# Design review: a minibinder for the 2-halobenzoate 1,2-dioxygenase small subunit

The target is the small subunit of 2-halobenzoate 1,2-dioxygenase from Pseudomonadota.

Target sequence: MIALKDVAQEVLHKEAVFLDDQRWDDWLALYTPDCEYWAPTWRTEDELTNDPRSQISHVYYASRAGLEDRIVRIRSGKSPASTPMRRTAHVLGPVMLEDGATDSTLAVRATWVTHVFDPRHREQFTFFGSSEYTLRREGEWKISRKMILVKNDYFPAVVDVYCF

Starting minibinder, 63 residues: MTEDEKRVIEKVKKMRPGKFYYFVQNNPNFAKVFAKAVEEVPDPKLRKIFRKALKEYSPYDLR

Co-folded model of the target and the binder:
């Protein structure tokens, strides 16, 4: 019997490894087709975007199609931020199940740090924050929602999905 | 026009092209608001660049 926290950690660790290893198809397969993917902006020092339908975000996709479009652009060589491909290391911090789990749905909160290295300019960037996930069981446990809170919302360069 | 839309329009008017490309690609649900905002960009050269970015990267241009 696998504890639900172990299930959640496995999904989140897979995401980190698949992104770091540029396993784009495996990464996309972790998401449900109808997933929500959202990185709100800091509107003020204390306030985030709270409605992605009426307020602009760093990223908001109402389905996996947006993530698929990003991967298409990365693979095409037409993304300047990904040409040459940046090297990443995701460091996953504490992972916590939130209240309200059901037989088919988990709410998961995690902290993270991503180190990003630009091999052309020999520059390093670090992003950090927390993310909230909804996992939904569809045979396997998959990501149906990811909300990404970037706490150092300083973006010295154009970033892409592999930075979170 | 809502207050939130006005804020987006003002933000677009201050953007450089790289930032505009980023937001257009990553906020497809704002395509109509971006189209409106582009027409309020004062610099005609920048406005032309933003129109091209919107046409290339926004699903709104597909009707």
């Amino acid at each position: 019997m696998i504890a639900l926290k172990d299930v959640a950690q496995e999904v989140l660790h897979k995401e980190a490894v698949f992104l770091d290893d540029q396993r784009w198809d495996d990464w996309l397969a972790l998401y449900t087709p109808d997933c929500e993917y959202w990185a709100p902006t800091w509107r003020t020092e204390d306030e985030l975007t709270n409605d992605p339908r009426s307020q602009i975000s760093h990223v908001y996709y109402a389905s996996r199609a947006g993530l698929e479009d990003r991967i298409v652009r990365i693979r095409s060589g037409k993304s300047p931020a990904s040409t040459p491909m940046r090297r990443t290391a995701h460091v996953l911090g504490p992972v916590m199940l939130e209240d309200g789990a059901t037989d088919s749905t988990l709410a998961v909160r995690a902290t993270w740090v991503t180190h990003v290295f630009d091999p052309r300019h020999r520059e390093q960037f670090t992003f950090f924050g927390s993310s909230e996930y909804t996992l939904r069981r569809e045979g396997e446990w998959k990501i149906s929602r990811k909300m990404i809170l970037v706490k150092n919302d300083y973006f010295p360069a154009v970033v892409d999905v592999y930075c979170f | 026009m809502t207050e939130d839309e006005k804020r987006v329009i003002e933000k677009v008017k201050k953007m450089r092209p790289g930032k505009f490309y980023y937001f257009v690609q990553n906020n497809p649900n704002f395509a109509k608001v971006f189209a409106k905002a582009v027409e309020e960009v004062p610099d005609p050269k920048l406005r032309k660049i933003f129109r091209k970015a919107l046409k290339e990267y926004s699903p709104y241009d597909l009707r």

The site on the target centers on a strand, His58 to Tyr61, and the loop leading into it, Asp51 to Ser57. Around them lie Arg43, the helical residues Arg70 and Arg73, and the stretches Ser79 to Ala81 and Val158 to Val161.

All structures and binding changes here are computed predictions, not measurements. Each mutant is compared with the parent, the best design up to that point.

## 1. P28Y

P28Y is a much poorer predicted binder. The parent's Pro28, in the loop after helix 2, rests against target Tyr61, while the mutant has no reliable pose. Tyrosine may be too bulky here, or the loop may need proline's rigidity.

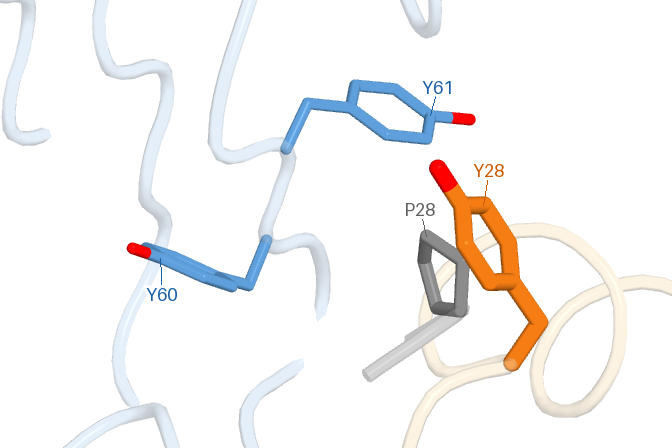
P28Y beside target Tyr60 and Tyr61, with the old side chain gray, the new one orange and target residues blue. Throughout, dashed lines are the polar contacts of just the one model drawn; the description keeps to bonds found in a majority of the models.

## 2. K19N

K19N gives a poorer predicted binder, whose placement on the target is uncertain. Binder Lys19, in helix 2, has no consistent target partner, so contacts do not explain the loss. Lysine stays.

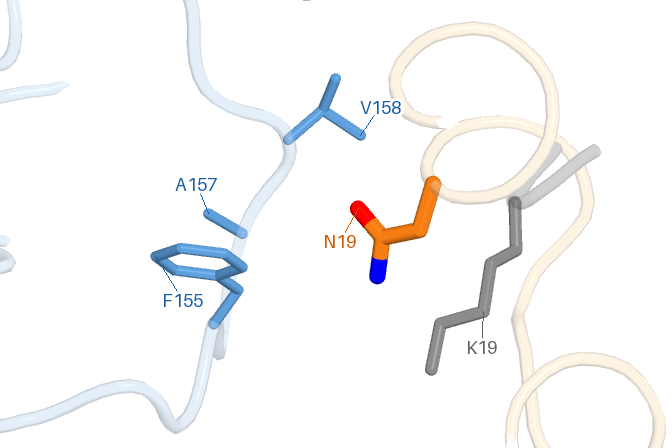
K19N with target Phe155, Ala157 and Val158.

## 3. N27F

With N27F, the design is a far poorer predicted binder. Asn27 in the binder's loop hydrogen-bonds to the backbone of target Ser57. Phenylalanine cannot make that bond and needs more room, which may be why the mutant cannot be docked with confidence.

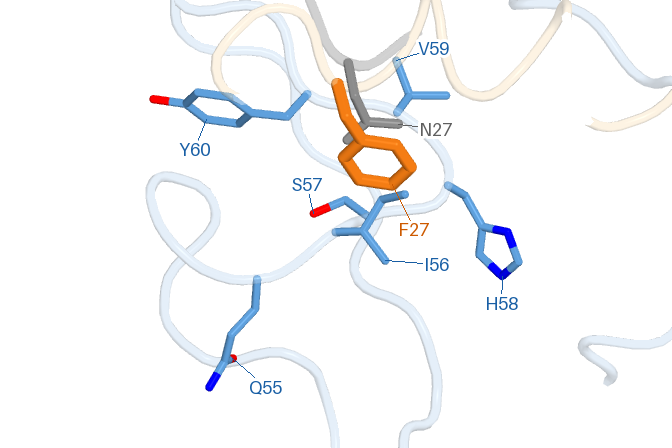
N27F laid onto the parent's pose, with target residues Gln55 to Tyr60.

## 4. N29H

N29H is about as good a predicted binder as the parent. Like the asparagine it replaces in the binder's loop, histidine hydrogen-bonds to the backbone of target Pro52 and lies against Tyr60. An added contact with target Arg53 brings no clear benefit, and Asn29 is retained.

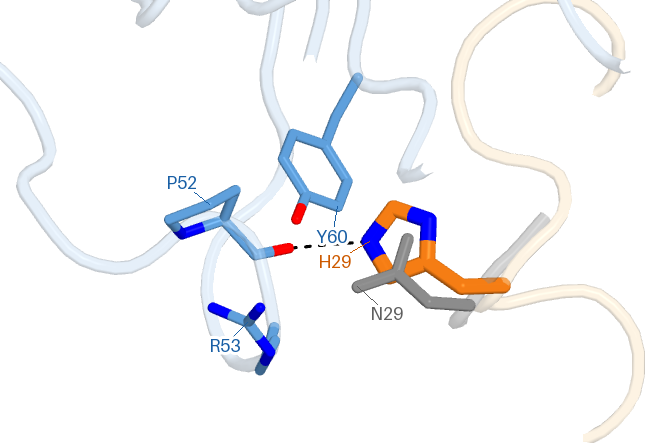
N29H with target Pro52, Arg53 and Tyr60.

## 5. F34A+E56F

F34A+E56F makes a much poorer predicted binder, with no dependable pose. In the parent, Phe34 of helix 3 presses against target Ile56, while Glu56 of helix 4 only grazes target Arg73. Lost hydrophobic cover on the isoleucine is a plausible cause, but neither edit is tested alone.

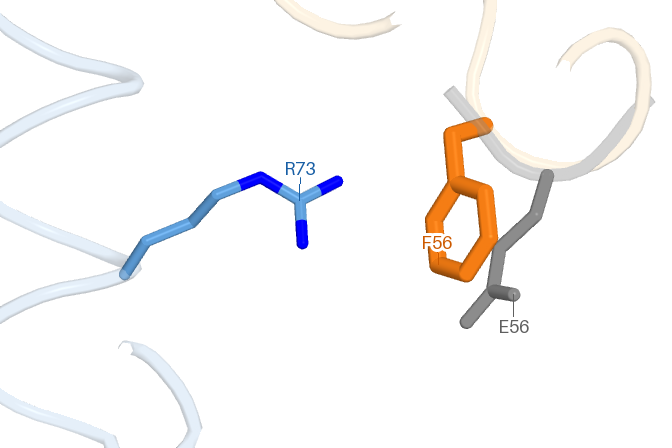
E56F laid onto the parent's pose, with target Arg73.

## 6. N26W

N26W is a better predicted binder and becomes the parent. Binder Asn26, at the end of helix 2, touches target Val59, hydrogen-bonds to Tyr61 and pairs backbone to backbone with Tyr60. Tryptophan gives up the Tyr61 bond, keeps the other contacts and also reaches target His58, Arg70, Val159 and Asp160. Its broad ring probably buries surface that asparagine leaves open.

Nearby, binder Tyr22 trades contact with target Val159 for hydrogen bonds to Ser79 and the Ala81 backbone.

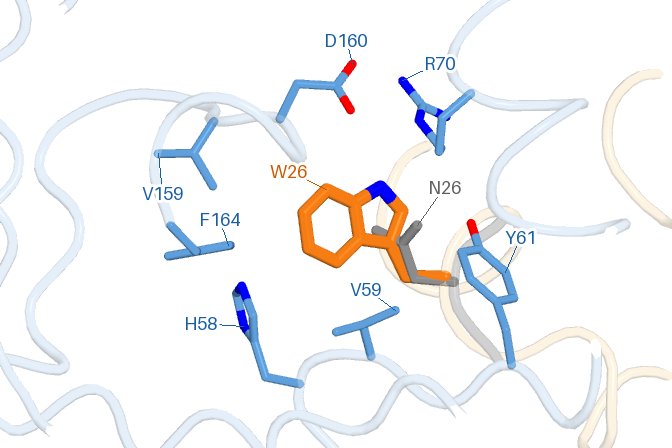
N26W among target His58, Val59, Tyr61, Arg70, Val159, Asp160 and Phe164.

## 7. R7K+W26N

The pair R7K+W26N yields a poorer predicted binder. In helix 1, lysine leaves a positive charge near target Arg43, just as arginine does. Binder position 26 falls back to asparagine's smaller footprint. Given mutant 6, that reversal likely explains the loss, and Trp26 stays.

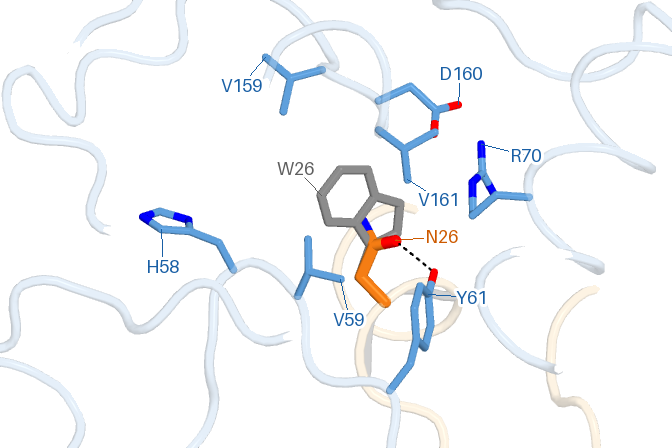
W26N among target His58, Val59, Tyr61, Arg70 and Val159 to Val161.

## 8. E56K

E56K leaves predicted binding essentially unchanged and is not adopted. Neither side chain at binder position 56 holds a lasting contact with the target, which probably explains why reversing the charge matters so little.

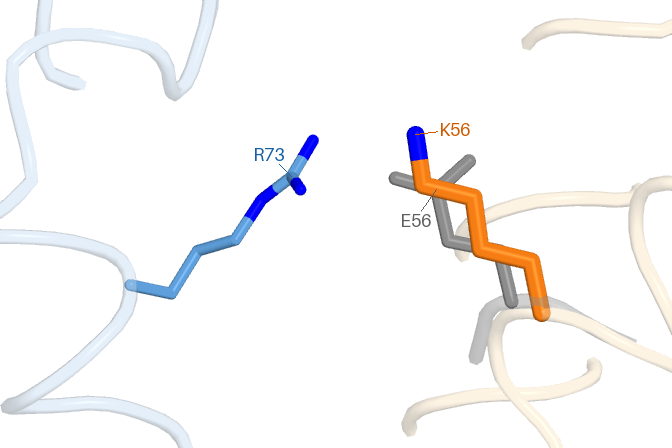
E56K with target Arg73.

## 9. W26Y

W26Y and the parent are comparable predicted binders. Tyrosine keeps the backbone bond to target Tyr60 and the packing against Val59 and Arg70. It loses target His58 and Asp160, and meets Val159 through a hydrogen bond to that residue's backbone. Either aromatic ring seems to serve, and Trp26 carries forward.

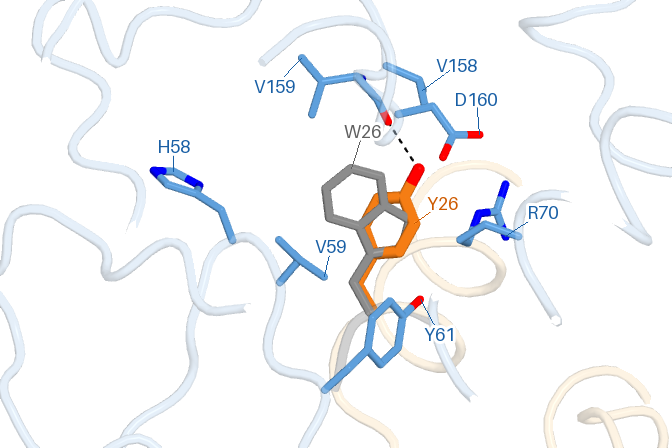
W26Y among target His58, Val59, Tyr61, Arg70 and Val158 to Asp160.

## 10. F30L

F30L produces a better predicted binder, which takes over as parent. Phe30 in the binder's loop lies along target Ser54, Gln55 and Ile56, and leucine keeps all but Gln55. Binder Asp4 leaves its salt bridge with target Arg43 to hydrogen-bond with Ser54, close to the like charge of Asp51. Binder Tyr22 loses its bonds to target Ser79 and Ala81.

The smaller hydrophobic side chain may seat more easily against the target loop, but these contacts do not clearly explain the gain.

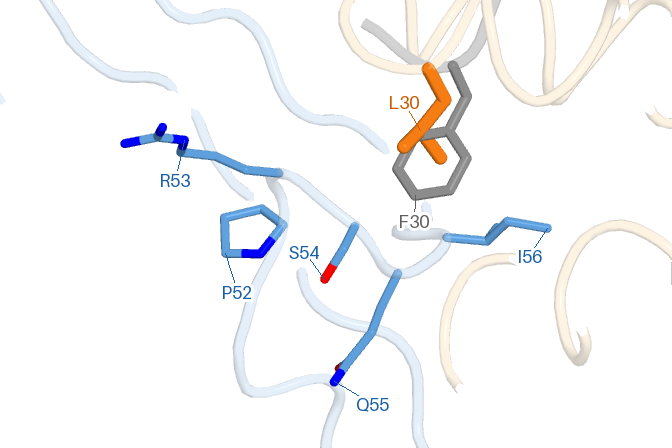
F30L beside target residues Pro52 to Ile56.

## 11. N29E

N29E is a far poorer predicted binder and lacks a trustworthy pose. The parent's Asn29 hydrogen-bonds to the backbone of target Pro52. Unlike asparagine and histidine, a charged glutamate cannot donate that bond, which may be costly in this parent.

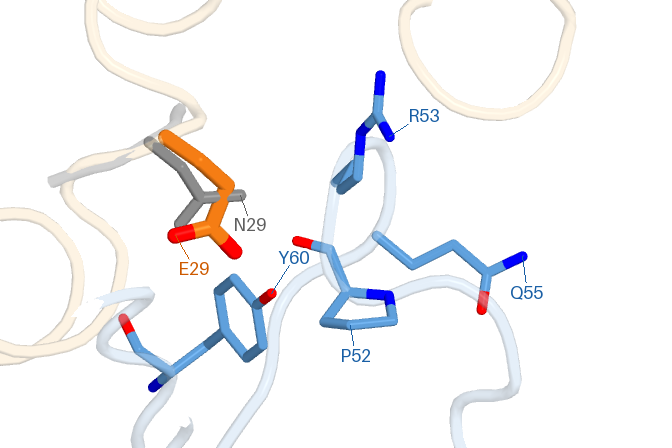
N29E laid onto the parent's pose, with target Pro52, Arg53, Gln55 and Tyr60.

## 12. V8D

V8D turns the design into a poorer predicted binder. Val8 in binder helix 1 sits against target Ile56. Aspartate keeps that contact and adds a hydrogen bond to the isoleucine's backbone and a salt bridge with target Arg43. Binder Asp4 and Arg7 also gain salt bridges, to target Arg43 and Glu47 respectively. The cost of stripping water from a charge beside isoleucine may outweigh all these bonds, and Val8 stays.

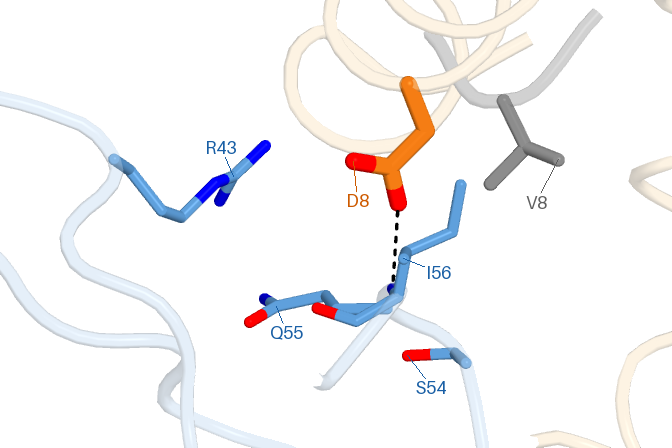
V8D with target Arg43, Ser54, Gln55 and Ile56.

## 13. P28L

P28L results in a much poorer predicted binder. Leucine touches target Tyr61 as proline does, so contacts alone do not account for the drop. With tyrosine also faring badly, the likely need is for proline's compact shape or its restraint on the binder's loop.

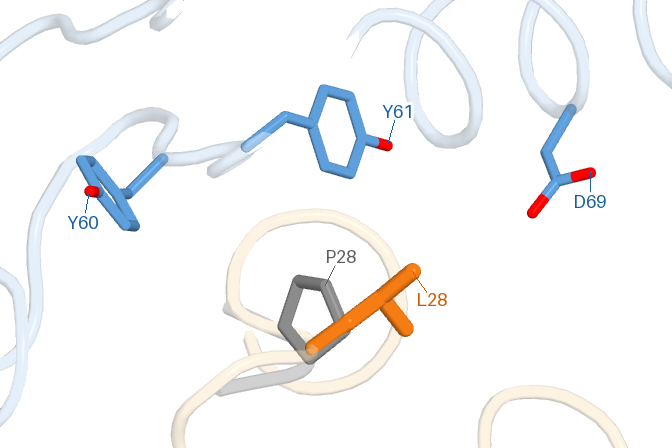
P28L with target Tyr60, Tyr61 and Asp69.

## 14. K11R+L30K

K11R+L30K is a far poorer predicted binder that cannot be placed reliably. The parent's Lys11, in helix 1, only brushes target Ile56, while its Leu30 fits against target Ser54 and Ile56. Putting a charge in leucine's place is the more drastic change and the likelier cause, though the edits are not separated.

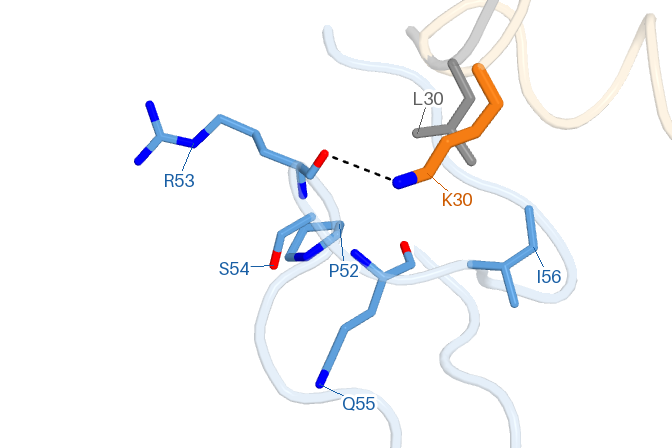
L30K beside target residues Pro52 to Ile56.

## 15. F23T+N29E

Together, F23T+N29E make a better predicted binder, and both edits carry forward. In helix 2, Thr23 preserves phenylalanine's contact with target Ile56. Binder Glu29 loses the bond to target Pro52, but stays against Tyr60, reaches Ala62 and forms a salt bridge with Arg53. Binder Lys11 and Asn27 now pack against target Ile56, and binder Leu30 against target Arg53.

N29E alone is strongly unfavorable in the same parent, so its effect depends on position 23. Perhaps the smaller threonine lets the binder settle where glutamate can reach the arginine. F23T is not tested alone, so whether glutamate adds anything remains open.

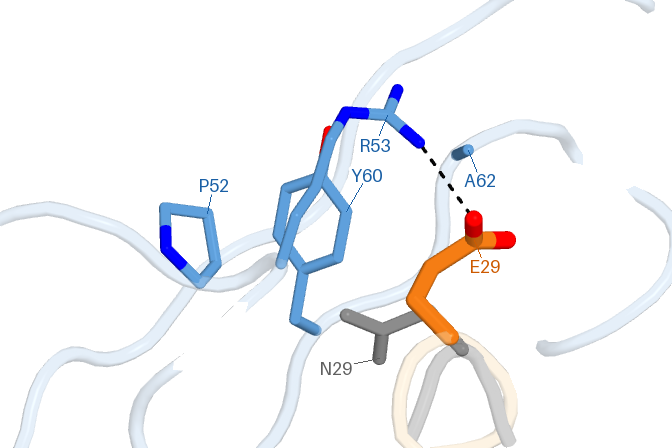
N29E with target Pro52, Arg53, Tyr60 and Ala62.

## 16. T23E

T23E gives a much poorer predicted binder with no well-defined pose, so Thr23 stays. Both threonine and phenylalanine offer target Ile56 an uncharged surface from this position. Glutamate probably forces a charge against that hydrophobic side chain.

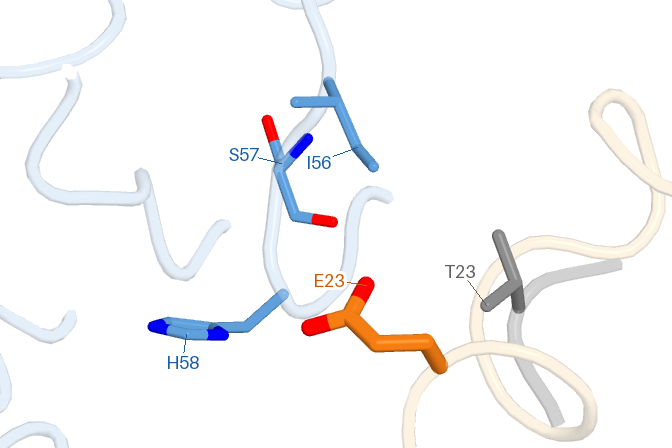
T23E with target Ile56, Ser57 and His58.

## What this target wants from a binder

The best design is mutant 15, which carries F23T+N26W+N29E+F30L. It is a far better predicted binder than the starting design, and its interface is modelled with confidence.

Final sequence: MTEDEKRVIEKVKKMRPGKFYYTVQWNPELAKVFAKAVEEVPDPKLRKIFRKALKEYSPYDLR

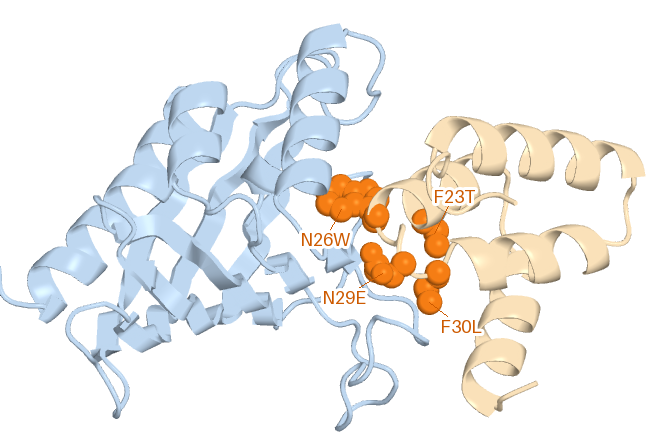
The whole final complex, with the target pale blue, the binder pale orange and side chains that differ from the start as orange spheres.

The predictions favor an interface carried by the end of binder helix 2 and the following loop. Binder Gln25 and Trp26 hold the target strand through backbone hydrogen bonds. Position 26 does best with a large aromatic, tryptophan or tyrosine, against target Val59 and Arg70. Binder Asn27, bonded to the backbone of target Ser57, and binder Pro28, against target Tyr61, are preferred to every replacement tried.

Around target Ile56, the predictions favor uncharged packing, supplied by binder Val8, Thr23, Leu30 and Phe34, with leucine preferred to phenylalanine at position 30. Binder position 29 accepts asparagine or histidine alongside Phe23, while glutamate, paired with target Arg53, is favored only alongside Thr23.

The changes to avoid are acidic residues at binder positions 8 and 23, even when they add salt bridges, and bulky replacements at 27 and 28. Lysine at 30 and alanine at 34 are also suspect, although that evidence comes only from paired edits.